# Reading an antibody interface with acyl carrier protein

The target is a bacterial acyl carrier protein, a small, acidic protein of the family that ferries growing acyl chains between enzymes. The site is a patch of helices and adjoining loops, and the binder is an antibody Fv. All structures and binding effects described here come from computation, and none is an experimental result.

Target sequence: MTIETKVRKIIAEKIPGIDVEDVVPQASLIEDLGADSLTIVELIMSMEEVFEIEIDDDQAEKLSTVQDIYDFIASKS

Starting design: VH: QVQLVQSGAEVKKPGASVKVSCKAFGYTFTDRRIHWVRQAPGQGLEWVGWISPENGETNYAQKFQGRVTMTRDTSISTAYMELSRLRSDDTAVYYCARLGIDDLELAIWGQGTMVTVSS VL: DIQMTQSPSSVSASVGDRVTIACRASESITDFLNWYQQRPGKAPQLLIYAADNLQSGVPSRFSGSGSGTDFTLTINSLQPEDFATYYCQQNYTRTLTFGGGTKLEIK

Predicted complex (target, then binder):
Amino acid sequence: MTIETKVRKIIAEKIPGIDVEDVVPQASLIEDLGADSLTIVELIMSMEEVFEIEIDDDQAEKLSTVQDIYDFIASKS
Amino acid sequence: QVQLVQSGAEVKKPGASVKVSCKAFGYTFTDRRIHWVRQAPGQGLEWVGWISPENGETNYAQKFQGRVTMTRDTSISTAYMELSRLRSDDTAVYYCARLGIDDLELAIWGQGTMVTVSS
Amino acid sequence: DIQMTQSPSSVSASVGDRVTIACRASESITDFLNWYQQRPGKAPQLLIYAADNLQSGVPSRFSGSGSGTDFTLTINSLQPEDFATYYCQQNYTRTLTFGGGTKLEIK
């Protein structure tokens, strides 16, 4: 299972009312997928656990699209 | 085991409508979107749109907006694509397709339905 | 919509040859690019996903490369069953688009 597939599944599980097929790389977490601030925190925590990484507040603020998340996780490998 | 089976060939006159069916086997029908892709004779593949069987949401390619309607009947695991106001350049094989388990690609394709539009 | 341009539109080659097929996106799609093979009279079949990942059961003579806007499919040591039409397709956005296809013929 690729990094991208894992990220898409986490996002679809944590954001209510969306399907994994909605989680395209161009999609904004807030504007397109409807994440609120609590959901963003839960997403960050899930990604930290699944990928065994740390994401500080400054780094989290830069994760606005699905592609941004892919790029960030790839930078930690 | 996972399979999409489509309805048979259709011959239509210009101005008519056609409705193609796509029945799913071997998986929970509501778990995956059904995409429709067409191919005119000797030409390439053209995405028409998708339908979510779970909630009926659709997304159509701009070229087909206003002429295509996708529906489904979850009780018989079947998706439908209806194309109205047919013209001769709608002559094509119409495929339904489903993405694979990881939903990154169109991995499962129906056998295709030939739709011929001629006077 | 993101436009996908394939080249060449057709290529003639012999068994044992190495062939490359190009696909270009009108804007960056990172690595969200799939390749399909379609034999005459058959539905397309997935060969490669995410630019360079072979689908299960696809022979290792097929390979993909590229990122951003420029992608290639390479077939090493062509076999008779490889004479087909090949399509690229992006899934970077909700609107899927295919390349125009490249027909690979014997001779």

Antibody residues are marked HC (heavy chain) or LC (light chain) and numbered sequentially along each chain. Residues without a chain label belong to the target.

In the starting model, the heavy chain meets basic Arg8 and Lys9, nonpolar Val20, and acidic Glu21 and Asp22. The light chain covers Glu4, the loop from Val24 to Gln26, and helical Gln67 and Tyr70. Each new design is made from, and compared with, the best one so far, called the working design.

## HC D102M and LC T93N

Is the predicted effect of HC D102M with LC T93N on affinity positive, negative, or null? Negative. HC Asp102 forms a salt bridge with Lys9, which uncharged methionine cannot make, while LC Thr93 only grazes Val24 and Gln26. The variant has no reliable modelled complex, so neither substitution can be singled out, and both are dropped.

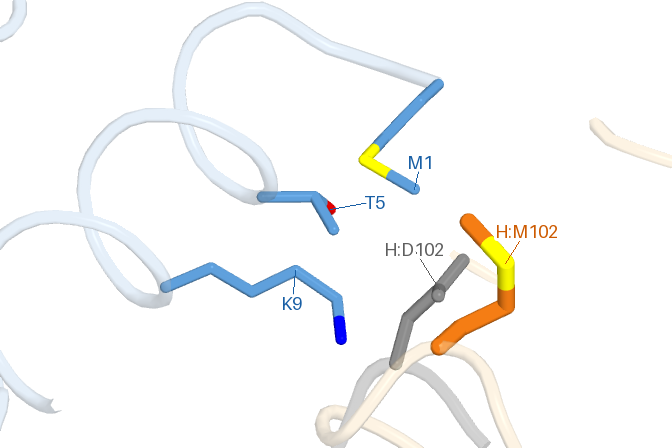
HC D102M near Met1, Thr5 and Lys9, with the old side chain in gray, the new one in orange and target residues in blue. Each close-up shows one of several predicted models, with close polar atoms joined by dashes; the text goes by what most predictions agree on, which may be fewer bonds.

## HC D102Q and LC T93H

Is the design with HC D102Q and LC T93H predicted to bind more strongly? No, it appears comparable. HC Gln102 gives up the Lys9 salt bridge and just brushes Arg8. LC His93, however, rests against Gln26 and hydrogen bonds to it, and LC Tyr92 adds contact with Gln67. These changes may offset each other. The starting sequence remains the working design.

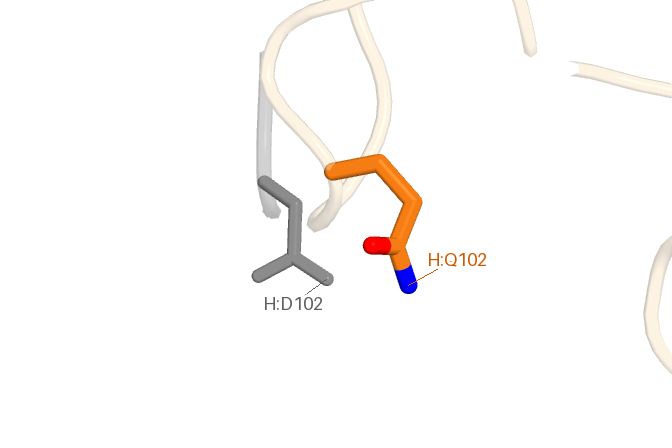
HC D102Q, with the old binder overlaid on the new pose and no target residue near enough to draw.

## LC T30S

Should LC T30S be considered a gain-of-binding variant? No, it is predicted to lose binding. LC Thr30 both hydrogen bonds to Gln67 and packs against it. Serine keeps the hydroxyl but lacks the methyl group, which may supply packing or help orient that bond. The variant's placement is too uncertain to check this, and threonine stays.

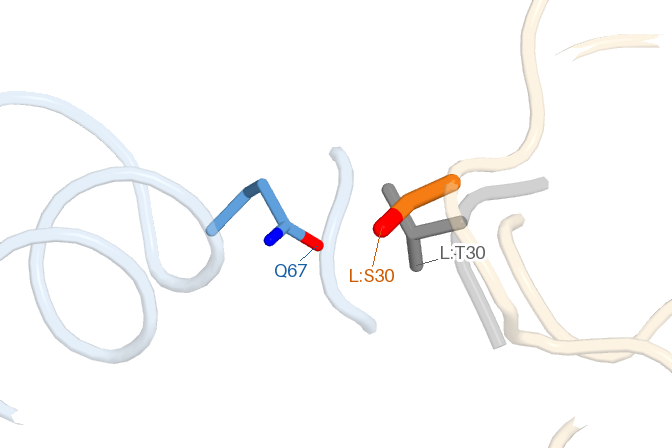
LC T30S beside the target's Gln67.

## LC Y92I and LC R94Y

Do LC Y92I and LC R94Y cost us anything in binding? Yes, predicted binding weakens. LC Tyr92 lies against Pro25 and Gln26, and LC Arg94 against Val24. Aromatic rings often sit well on proline, so losing that pairing is a plausible cause. With two substitutions and no dependable pose, a poor fit of the new tyrosine is also possible. Neither is kept.

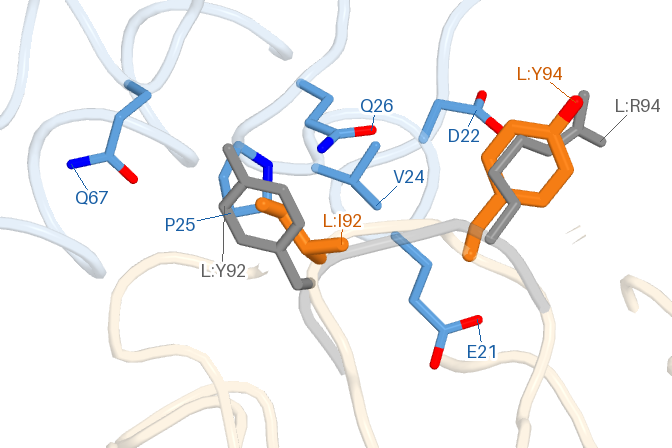
LC Y92I and LC R94Y with target residues including Asp22, Val24, Pro25 and Gln26.

## LC T30L

Suppose LC T30L were present. Would the antibody become a poorer binder? Yes, a poorer one by prediction. Leucine is larger than threonine and has no hydroxyl to offer Gln67. No trustworthy complex emerges, but the serine and leucine results together suggest that this spot suits threonine's combination of a hydroxyl and a compact branch. The working design is unchanged.

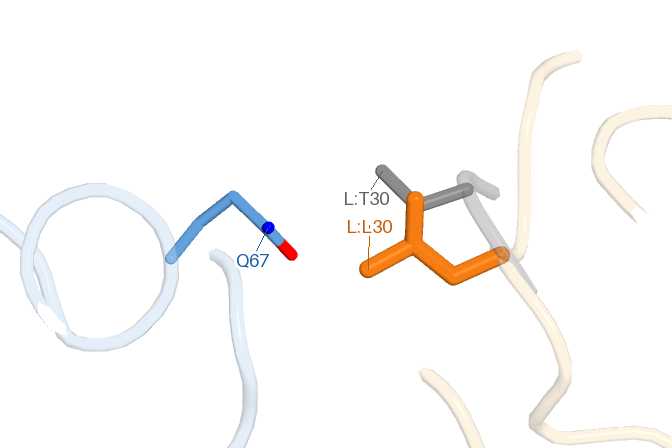
LC T30L next to the target's Gln67.

## LC T93F

Does LC T93F leave binding better or worse than in the working design? Worse, the model predicts. LC Thr93 makes only glancing contact with Val24 and Gln26. Phenylalanine adds bulk without histidine's ability to hydrogen bond to Gln26, which may matter, although its own contacts cannot be established. It is set aside.

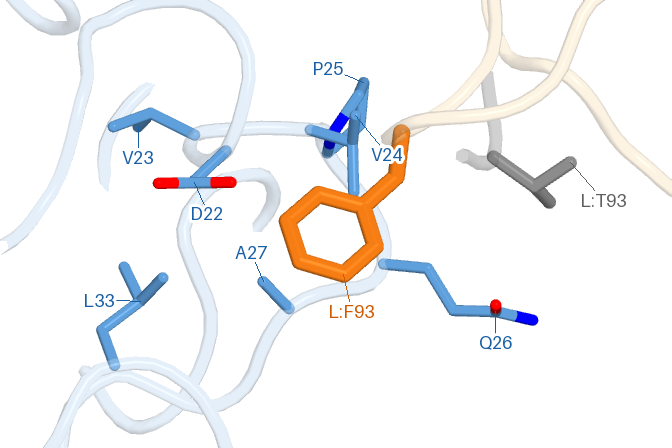
LC T93F laid onto the earlier design's pose, near target residues including Val24, Pro25 and Gln26.

## LC N53I and LC R94Q

Is the computed effect of LC N53I with LC R94Q on affinity positive, negative, or null? Positive, and large. LC Gln94 keeps arginine's packing against Val24 and adds a hydrogen bond to the backbone of Asp22, while LC Tyr92 gains contact with Gln67. LC position 53 has no consistent target contact before or after.

The contacts point to the shorter, neutral glutamine fitting better here, but the substitutions are not tested separately. Both enter the working design.

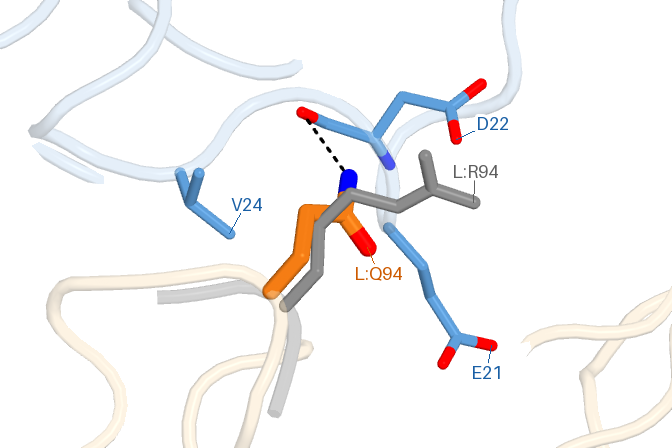
LC R94Q with the target's Glu21, Asp22 and Val24.

## HC R32L

Is the HC R32L variant predicted to bind more strongly? No, it appears to bind more weakly. Leucine packs against Glu21, which arginine only skims, but the surroundings shift. HC His35 loses its hydrogen bond to Glu21, HC Leu99 loses contact with the same residue, and HC Arg33 comes off Asp19. HC Glu57 also ends up near the like-charged Asp22.

These costs seem to outweigh the gains, which include HC Ile101 meeting Val20 and a hydrogen bond from HC Arg33 to the Glu21 backbone. HC Arg32 is retained.

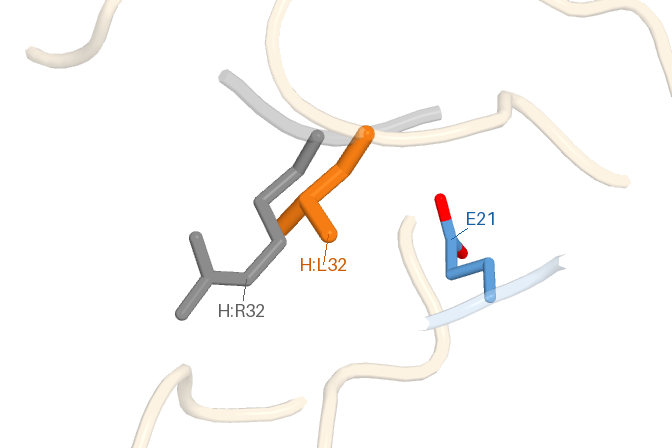
HC R32L beside the target's Glu21.

## HC D102N

Should HC D102N count as a gain-of-binding variant? No, it loses a great deal of predicted binding. In the current working design, HC Asp102 no longer bridges to Lys9 and only lightly touches Thr5 and Arg8. Asparagine brushes Arg8, and HC Arg33 trades packing against Asp19 for a salt bridge with it.

These contacts do not explain so large a drop. Lost charge is an incomplete explanation too, since neutral glutamine is tolerated alongside LC T93H in the starting background. Aspartate stays.

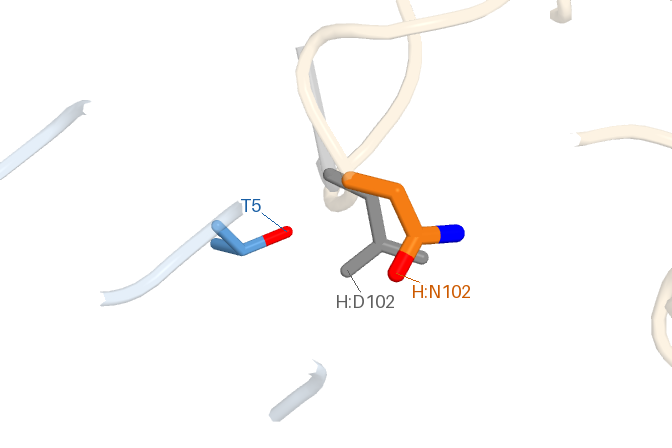
HC D102N near the target's Thr5.

## LC T93V

Does LC T93V cost anything in binding? Yes, modelled binding falls. Threonine now packs against Gln26, and so does the similarly shaped valine. Elsewhere, HC Arg33 gains a salt bridge with Asp19, so the contacts offer no clear cause. Threonine's hydroxyl may help by interacting with water or supporting its own loop, and the working design keeps it.

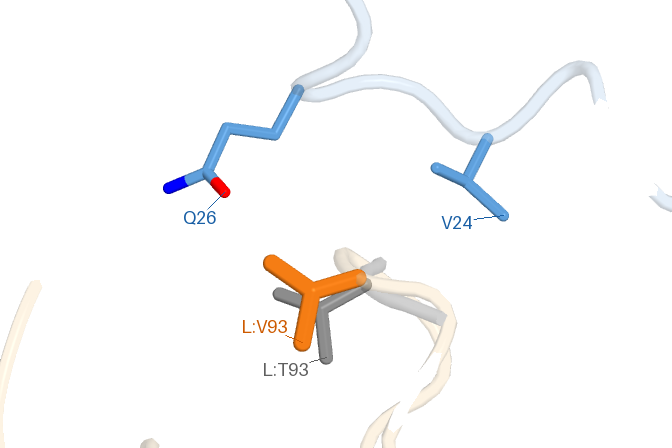
LC T93V with the target's Val24 and Gln26.

## HC L99Q and LC F32Y

Suppose HC L99Q and LC F32Y were present. Would this be a poorer binder? Yes, it is expected to be much poorer. HC Leu99 sits against Glu21, and LC Phe32 against Pro25 and Tyr70. Each substitution puts a polar group into a packing position, where shedding water may be costly. The model cannot place this variant with confidence, and either change could be responsible. Neither goes forward.

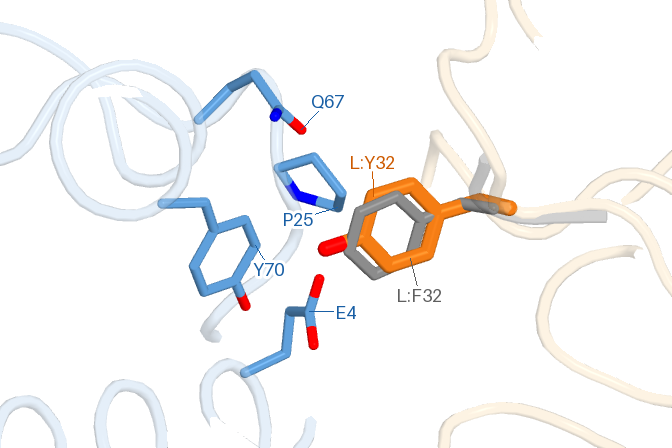
LC F32Y among the target's Glu4, Pro25, Gln67 and Tyr70.

## HC R33H and HC L104Q

Do HC R33H and HC L104Q leave binding better or worse? Far worse, according to the prediction. HC Arg33 packs against Asp19 and Glu21, makes a backbone hydrogen bond with Glu21 and forms a salt bridge with Asp22. Histidine is shorter and mostly uncharged, so it probably cannot serve this acidic stretch as well.

Glutamine, meanwhile, replaces the nonpolar surface that HC Leu104 lays against Arg8. No reliable pose is available and the two effects cannot be separated. Both substitutions are discarded.

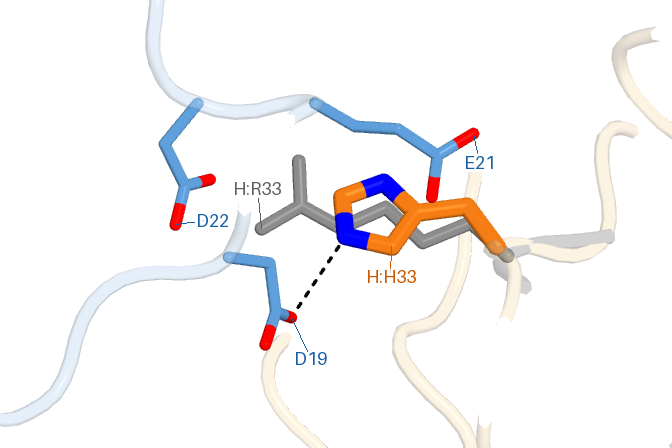
HC R33H with the target's Asp19, Glu21 and Asp22.

## HC I101D

Is the expected effect of HC I101D on affinity positive, negative, or null? Positive. Neither isoleucine nor aspartate holds a steady contact with the target, so direct interactions do not account for it. Aspartate might suit an exposed loop position better, or feel a longer-range attraction to Arg8 and Lys9. It joins the working design.

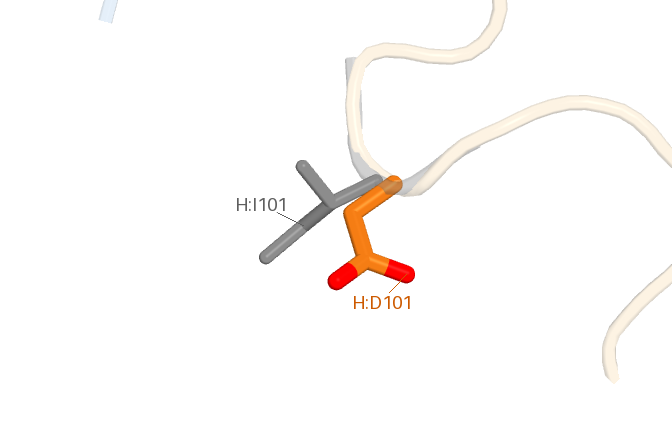
HC I101D, with no target residue close enough to show.

## HC E105V

Is the HC E105V variant predicted to bind more strongly? Yes, it appears to bind much more strongly. Neither side chain engages the target consistently, but neighbours in the same loop, CDR-H3, change their contacts. HC Asp101 gains a backbone hydrogen bond with Lys9, HC Asp102 gains one with Thr5, and HC Leu104 adds packing against Thr5. HC Asp103 gives up its backbone hydrogen bond with Arg8.

Valine therefore seems to act indirectly, perhaps by letting the loop settle against the target's first helix. It is carried forward.

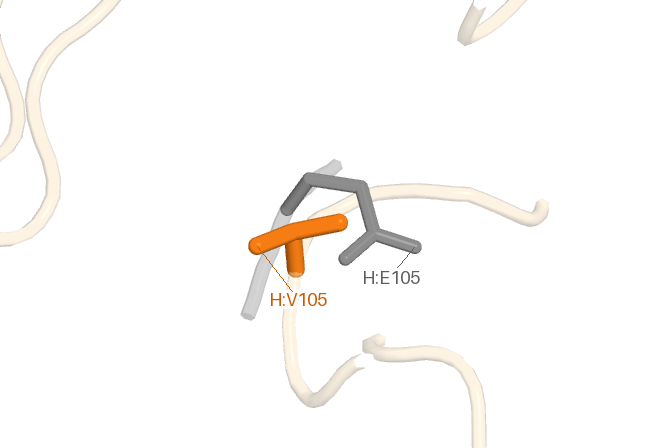
HC E105V, with no target residue within drawing distance.

## HC L99R and HC L104H

Should HC L99R with HC L104H be considered a gain-of-binding variant? No, predicted binding drops sharply. HC Arg99 keeps contact with Glu21, forms a salt bridge with it and reaches Val20. HC His104 still meets Arg8 and Val20 but loses Thr5. Backbone hydrogen bonds also vanish between HC Arg33 and Glu21 and between HC Asp101 and Lys9.

The new salt bridge, even with HC Glu54 no longer near the like-charged Asp19, apparently cannot repay the disturbed fit. Neither substitution is tested alone, and both leucines stay.

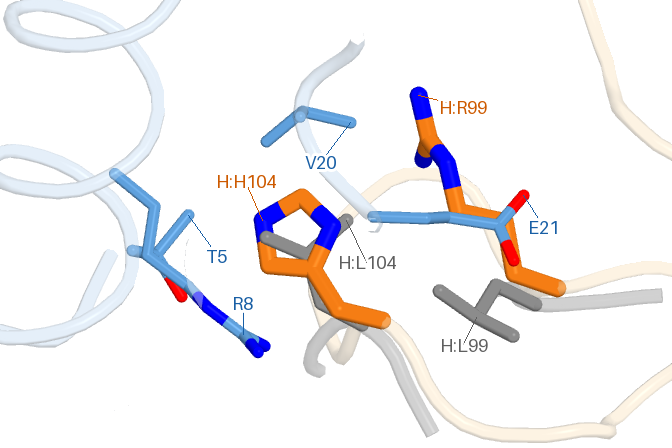
HC L99R and HC L104H with the target's Thr5, Arg8, Val20 and Glu21.

## The resulting design

The best design overall carries LC N53I, LC R94Q, HC I101D and HC E105V. It is predicted to bind far better than the start, and its interface is modelled with confidence.

Final design: VH: QVQLVQSGAEVKKPGASVKVSCKAFGYTFTDRRIHWVRQAPGQGLEWVGWISPENGETNYAQKFQGRVTMTRDTSISTAYMELSRLRSDDTAVYYCARLGDDDLVLAIWGQGTMVTVSS VL: DIQMTQSPSSVSASVGDRVTIACRASESITDFLNWYQQRPGKAPQLLIYAADILQSGVPSRFSGSGSGTDFTLTINSLQPEDFATYYCQQNYTQTLTFGGGTKLEIK

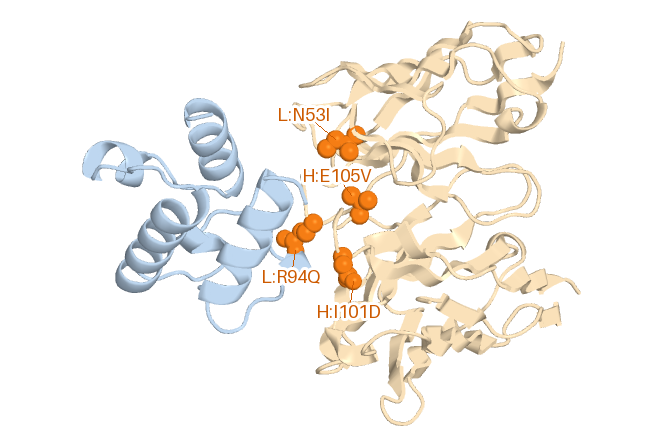
The whole final complex, with the target in pale blue, the binder in pale orange and side chains that differ from the start as orange spheres.

## What this target wants from a binder

On the heavy chain, the predictions favor a long, positive side chain at HC Arg33 to span Asp19, Glu21 and Asp22, with HC His35 hydrogen bonding to Glu21 and HC Arg32 left in place. Nonpolar HC Leu99 packs against Glu21, and HC Leu104 against Thr5, Arg8 and Val20. The same loop does best with HC Asp101, HC Asp102 and HC Val105, possibly through their influence on its shape.

On the light chain, they favor compact, polar LC Thr30 at Gln67, aromatic LC Phe32 and LC Tyr92 around Pro25, and LC Thr93 at Gln26. Neutral LC Gln94, tested only with LC Ile53, rests against Val24, although its hydrogen bond to Asp22 is absent from the final model.

The predictions disfavor serine or leucine at LC position 30, phenylalanine or valine at LC position 93, and asparagine at HC position 102. Every design that makes either CDR-H3 leucine polar also fares far worse, though each carries a second substitution. Even a new salt bridge or packing contact can accompany weaker predicted binding, so each substitution is best judged by what happens across the whole interface.